Q: The target is a DNA-binding response regulator.

Target sequence: MLILLVEDEERIAAFVSKGLQAEGYSCVRARDSGEALALARTEPIDLVVLDLVLPDGSGLDVLTALRGFKAGLPVLILTALDDVSSRVRGLDAGADDYLGKPFDFDELLARIRALLRRDQASGVELRAGTLRLDLREHAASSTSGRADLTVRESALLEYFLRHPNHVVTRTQISSGVWPYDSFSDSNVVDVYVGYLRRKVPWPADVRIETVRGAGYRLRVS

Starting minibinder: DRREIERELFESYIRLIMYLLQAFGVDDDDDDDDGDGELSNEITRMIYRIVYRIYKEALREARRNQ

This is the structural model for those sequences.
Amino acid sequence: MLILLVEDEERIAAFVSKGLQAEGYSCVRARDSGEALALARTEPIDLVVLDLVLPDGSGLDVLTALRGFKAGLPVLILTALDDVSSRVRGLDAGADDYLGKPFDFDELLARIRALLRRDQASGVELRAGTLRLDLREHAASSTSGRADLTVRESALLEYFLRHPNHVVTRTQISSGVWPYDSFSDSNVVDVYVGYLRRKVPWPADVRIETVRGAGYRLRVS
Amino acid sequence: DRREIERELFESYIRLIMYLLQAFGVDDDDDDDDGDGELSNEITRMIYRIVYRIYKEALREARRNQ
């Protein structure tokens, strides 16, 4: 597992890298956005730890670029910009998780493990009707087409595919898909359901229904 | 200022870890040989665990003292 650490501050970078290496991860560091994008294009990066404040620009631009050519690459934001609007912007740009500085290393490690666990613990493919989800590639497909999903979009669709035809509450979804986040009272579930409705090539026999006052349901006819 | 105290504790925690890694010979100074990393990794994890306990206790005391 190769982690790209995008961090300008030497002491923080050394601290994170050494700790992750001791846990069996390989690390490569980028000091700025240009180096981060170059490494992400040329190296087999499995996860990115990304500071939003970089000397040559904004880490959000890096995130947006990564989503353009590696939509399924897990991205954890690790930054001192920890106000609500910065968190919302990071997640709206497609980050899979967000952790503020100062942070606990055990918490960072737990979040990295959770983001990486999806590719290793699950079977390769889930299905409902004619809809398929490739858990390794984070790709949804049907006779209507194919769409590449982010790690969190894939996790949300997986959650629905494991509970077909059952009404699931926003709290159940939040706990199952974002178990380590502190923003479980936000609209994140509704935002990501919207992303899935727009991105997934829904066949005629599968859809996500809103169940007014209760939550959502994956309807499989 | 509580934020400043907690930031200083975090920075001190990181400095202590880096010092101990160097003192035990497991720091970043060209352990570029990928070899015998198992013992070095075990020592590193132990240092992180021990110093983390010290840091958390200091943080709790700082928060209790306002």

How does this design sit?

A: Its first helix lies against target R11, A14, F15 and K18, with binder F10 reaching target P102 and F103. Its second helix runs from target A22 and E23, past F15 and G19, to D104 and F105. All structures and binding effects here are computed, and none has been tested experimentally.

Q: What does F to W at position 10 do?

A: It is predicted to bind better, and becomes the template, the design that further mutations build on. Tryptophan keeps phenylalanine's contacts with target P102 and F103, reaches I12 and K101, and hydrogen-bonds to the F103 backbone. Its larger ring and NH donor probably both suit this site.

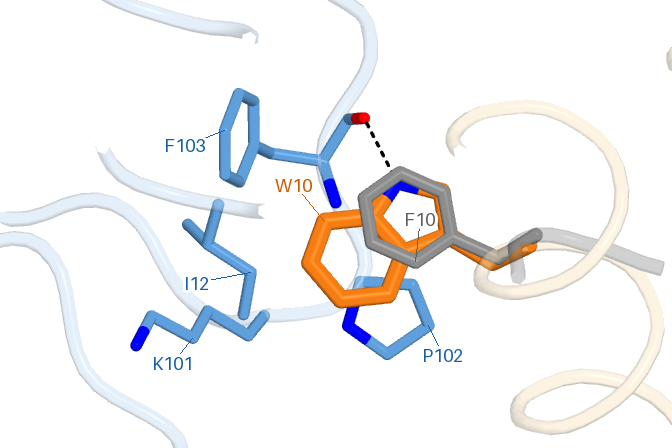
F to W at position 10, with the old side chain gray, the new one orange, and target I12, K101, P102 and F103 blue. Throughout, dashed lines are the polar contacts of just the one model drawn; a bond that most other predictions lack is treated as absent in the text.

Q: And W to I at position 10?

A: That variant ranks far lower. It cannot be placed reliably, so its contacts are unknown. Isoleucine presumably cannot replace the broad ring or its hydrogen bond to target F103. Binder W10 stays.

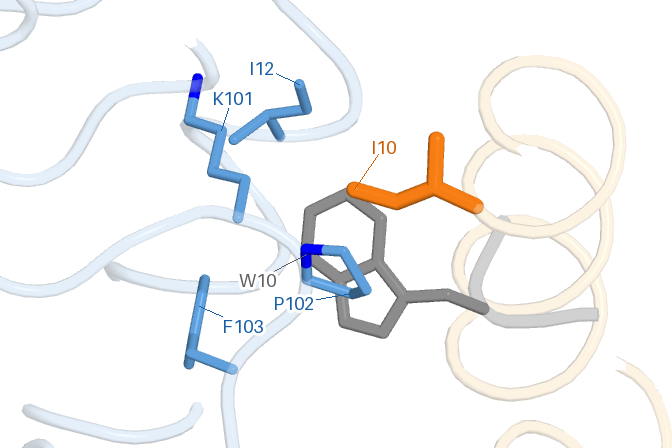
W to I at position 10, beside target I12, K101, P102 and F103.

Q: What about E to Y at position 11?

A: The mutation is predicted to be harmless but no help, and is not kept. Glutamate has no stable partner on the target, while tyrosine touches target E9, R11 and I12 and hydrogen-bonds to E9. Binder R15 loses its contact with target R11, possibly offsetting the gain.

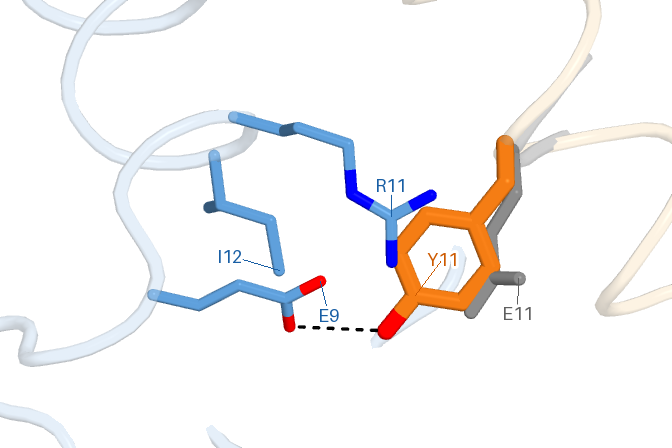
E to Y at position 11, near target E9, R11 and I12.

Q: How does M to W at position 18 fare?

A: It is predicted to bind far more weakly and is dropped. Methionine rests against target A14 and F15; tryptophan keeps A14 but trades F15 for K18. Binder T44 gains target K18, while binder W10 and R15 lose target K101 and R11, respectively. The bulky ring may shift the whole interface.

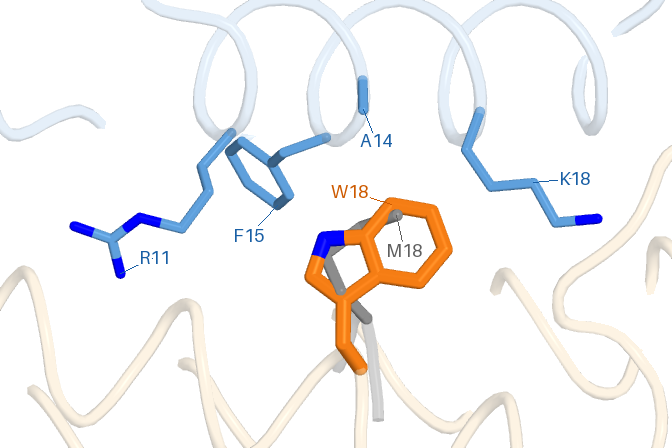
M to W at position 18, among target R11, A14, F15 and K18.

Q: What happens with W to F at position 10, I to W at 14 and L to Q at 21?

A: This combination ranks far below the template and is discarded. No reliable placement emerges. It gives up the favored tryptophan, adds bulk where isoleucine meets target R11 and F15, and puts a polar group where leucine meets target K18. Any of these could contribute.

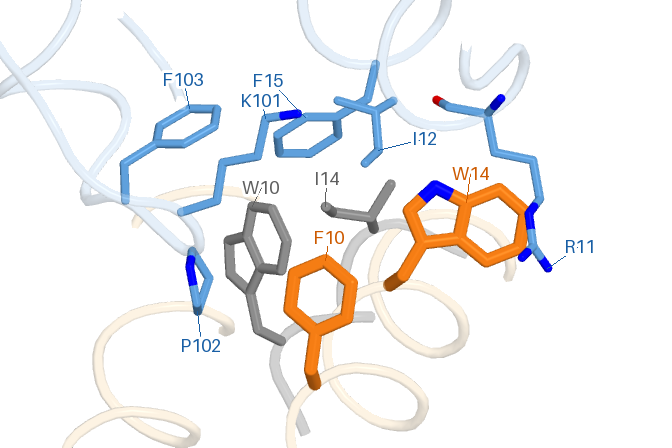
W to F at position 10 and I to W at 14, with target R11, I12, F15 and K101 to F103.

Q: And I to W at position 14 with L to F at 21?

A: Predicted binding is far worse, so the template stands. The binder's placement is again uncertain, even with its W10 intact. Larger rings may crowd the surface around target F15 and K18, though neither mutation is tested alone.

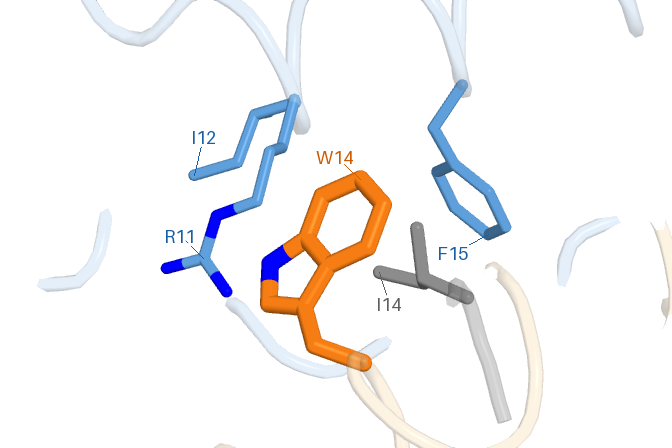
I to W at position 14, beside target R11, I12 and F15.

Q: What of R to F at position 7, I to A at 17 and L to M at 21?

A: The variant ranks lower and is set aside. Phenylalanine settles against target A80, K101 and P102, an area arginine only grazes, and binder R3 gains hydrogen bonds there. Positions 17 and 21 still meet target F15 and K18, respectively. However, binder Y13 leaves target F15, and binder Y52 loses its hydrogen bond to target D104. Thinner coverage of F15 may outweigh the additions.

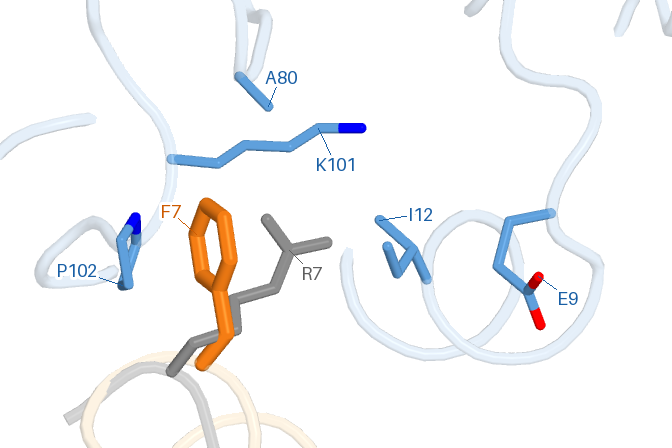
R to F at position 7, near target E9, I12, A80, K101 and P102.

Q: How about I to L at position 14, M to L at 18 and Y to F at 52?

A: Together they are predicted to be harmful, and the template is unchanged. Position 14 trades target R11 for I12, position 18 trades target F15 for R11, and position 52 loses the hydroxyl that bonds to target D104. Binder W10 also loses target K101 and its bond to F103. No single cause can be isolated.

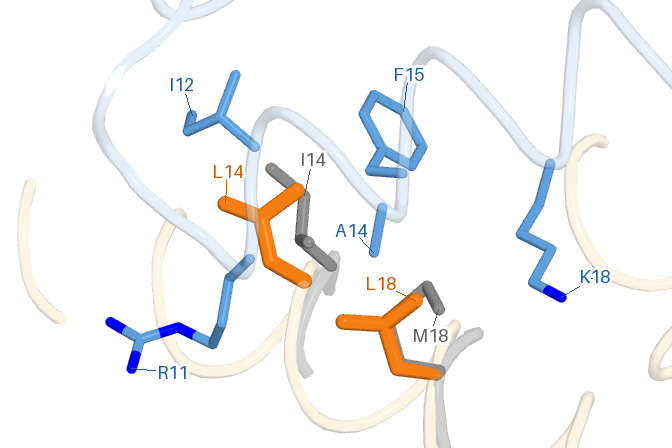
M to L at position 18 and I to L at 14, with target R11, I12, A14, F15 and K18.

Q: What does I to Q at position 14 do?

A: It is predicted to bind much worse, so isoleucine stays. Glutamine still touches target R11 and F15, but binder W10 loses target I12, K101 and its hydrogen bond to F103. This suggests that isoleucine's compact, nonpolar shape helps seat the tryptophan a helical turn away.

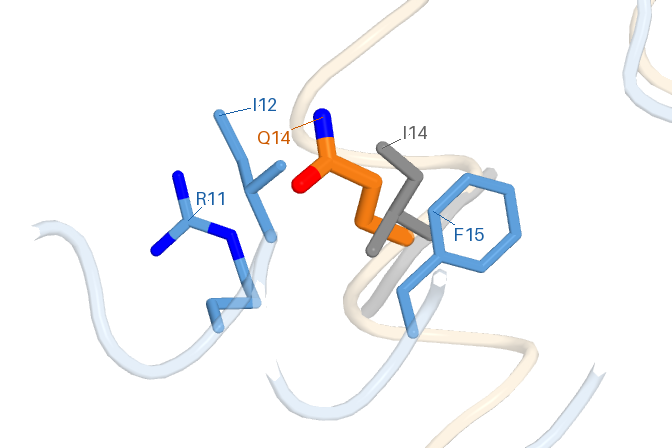
I to Q at position 14, beside target R11, I12 and F15.

Q: And M to L at position 18 with Y to F at 48?

A: This pair ranks higher, and both join the template. Leucine meets target R11 and A14, where methionine meets A14 and F15. Phenylalanine keeps tyrosine's contacts with target F15, G19 and F105 without its backbone hydrogen bonds. Those bonds may barely repay the cost of removing a hydroxyl from water, but either mutation could explain the gain.

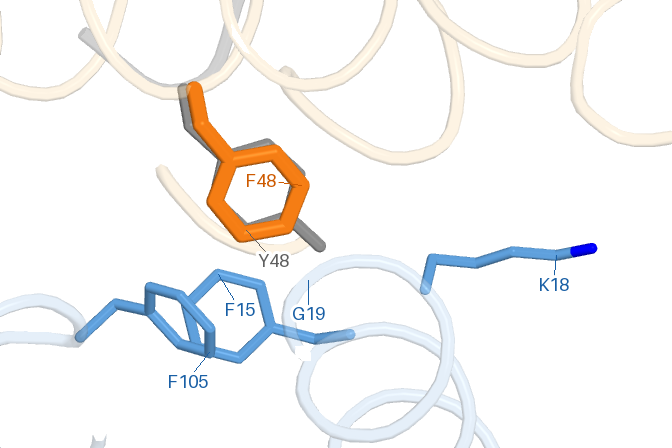
Y to F at position 48, among target F15, K18, G19 and F105.

Q: What about D to I at position 27 and R to E at 45?

A: Weaker binding is predicted, and neither is kept. Isoleucine touches target K18 but cannot form aspartate's salt bridge. Glutamate loses arginine's hydrogen bond to the target A22 backbone and brings negative charge near E23. Both changes plausibly hurt, despite a new salt bridge from binder K56 to target D104.

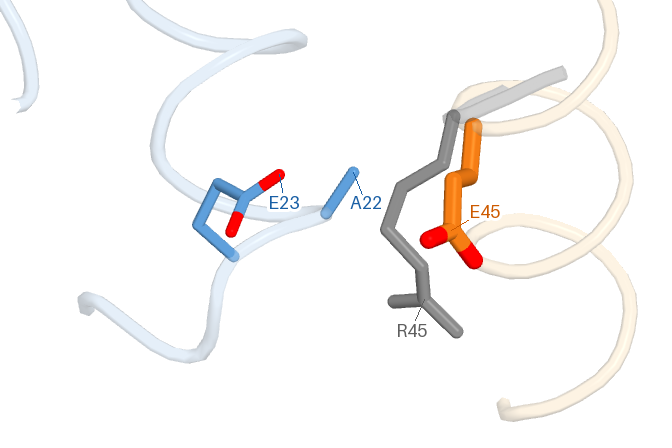
R to E at position 45, near target A22 and E23.

Q: How do W to F at position 10, R to D at 15 and F to Y at 48 fare?

A: They rank lower together, leaving the template as it is. Aspartate replaces a repulsion with a salt bridge to target R11, and tyrosine regains its backbone bonds to target F15 and G19. But position 10 loses target I12, K101 and the bond to F103, a likely cost given the earlier direct comparison.

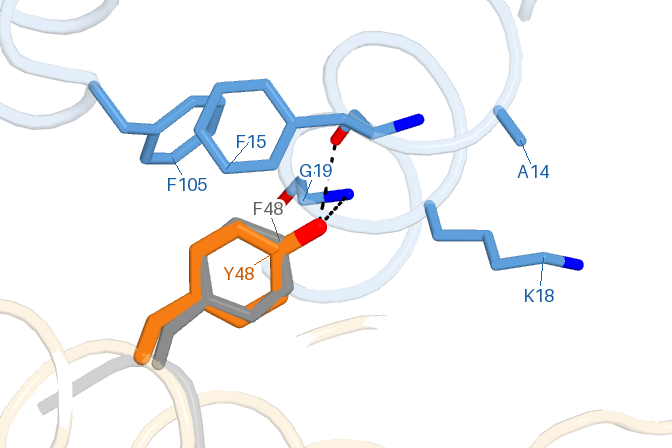
F to Y at position 48, with target A14, F15, K18, G19 and F105.

Q: What happens with E to Y at position 11, D to Q at 28 and Y to T at 52?

A: The variant is predicted to bind more tightly and becomes the template. The new tyrosine only brushes target E9, position 28 still just grazes target K18, and threonine keeps contact with target D104. Elsewhere, binder Y13 gains target D104 and a hydrogen bond to the F105 backbone, while binder F48 reaches target K18. The smaller threonine may make room for Y13, though its effect is not isolated.

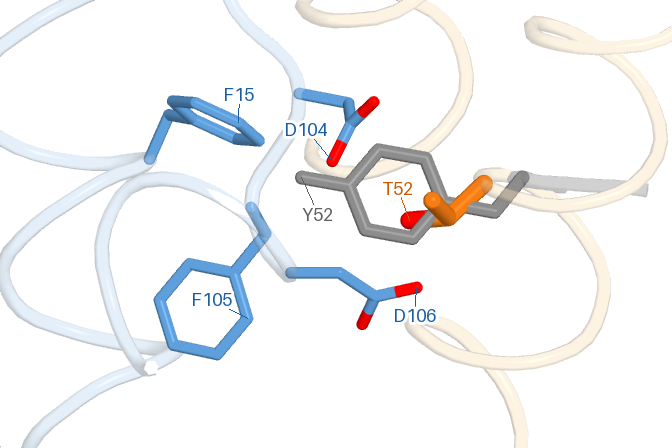
Y to T at position 52, near target F15, D104, F105 and D106.

Q: And I to R at position 5?

A: The ranking is essentially unchanged, and isoleucine stays. Neither side chain holds a contact with the target. Binder L18, which touches target F15 in this template, loses that contact at no apparent cost.

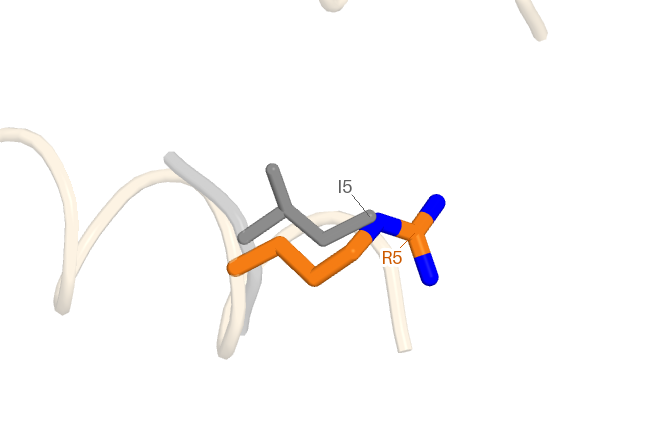
I to R at position 5, with no target residue close enough to draw.

Q: What about F to Y at position 48 and I to V at 50?

A: The pair is predicted to be neutral and is not adopted. Tyrosine keeps the ring's contacts and adds backbone hydrogen bonds to target F15 and G19, while position 50 stays out of the interface. The hydroxyl seems to matter little here, unless valine masks its effect.

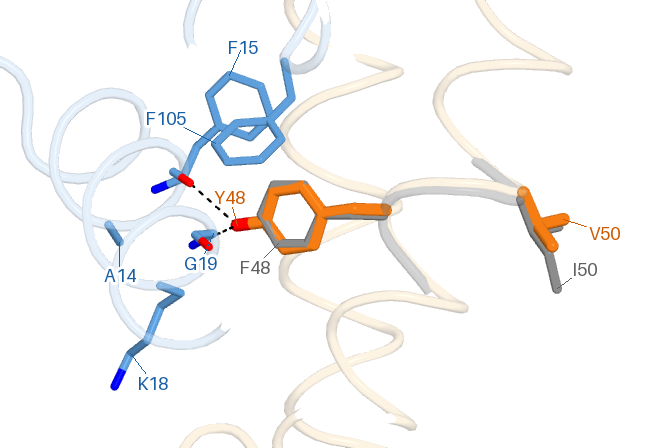
F to Y at position 48 and I to V at 50, with target A14, F15, K18, G19 and F105.

Q: Which design ranks highest overall?

A: The template carrying W10, Y11, L18, Q28, F48 and T52. It ranks far above the start, and its interface is modeled with confidence.

Final sequence: DRREIERELWYSYIRLILYLLQAFGVDQDDDDDDGDGELSNEITRMIFRIVTRIYKEALREARRNQ

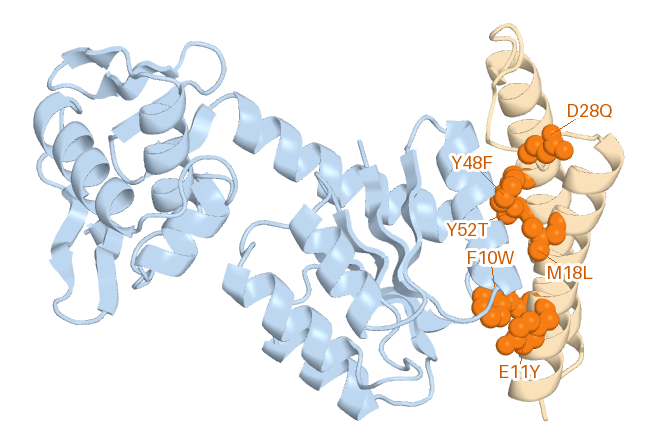
The final complex, with the target pale blue, the binder pale orange and side chains that differ from the start as orange spheres.

Q: What does this target want from a binder?

A: The predictions most clearly favor tryptophan at binder position 10, spanning target I12 and the K101 to F103 loop, with isoleucine at 14. Around target F15 and K18, they favor medium-sized aliphatic side chains at binder positions 17, 18 and 21, although some of that evidence comes from combined mutations. Either phenylalanine or tyrosine fits at 48.

At the edges, the favored design pairs binder Y13 and T52 with target D104, binder R45 with target A22 and E23, binder K56 with target D106, and its acidic loop with target K18.

The predictions argue against shrinking position 10, glutamine at 14, tryptophan at 18 and probably at 14, and, less certainly, negative charge beside target E23. Added contacts alone do not ensure a higher rank, especially when the central ones are disturbed.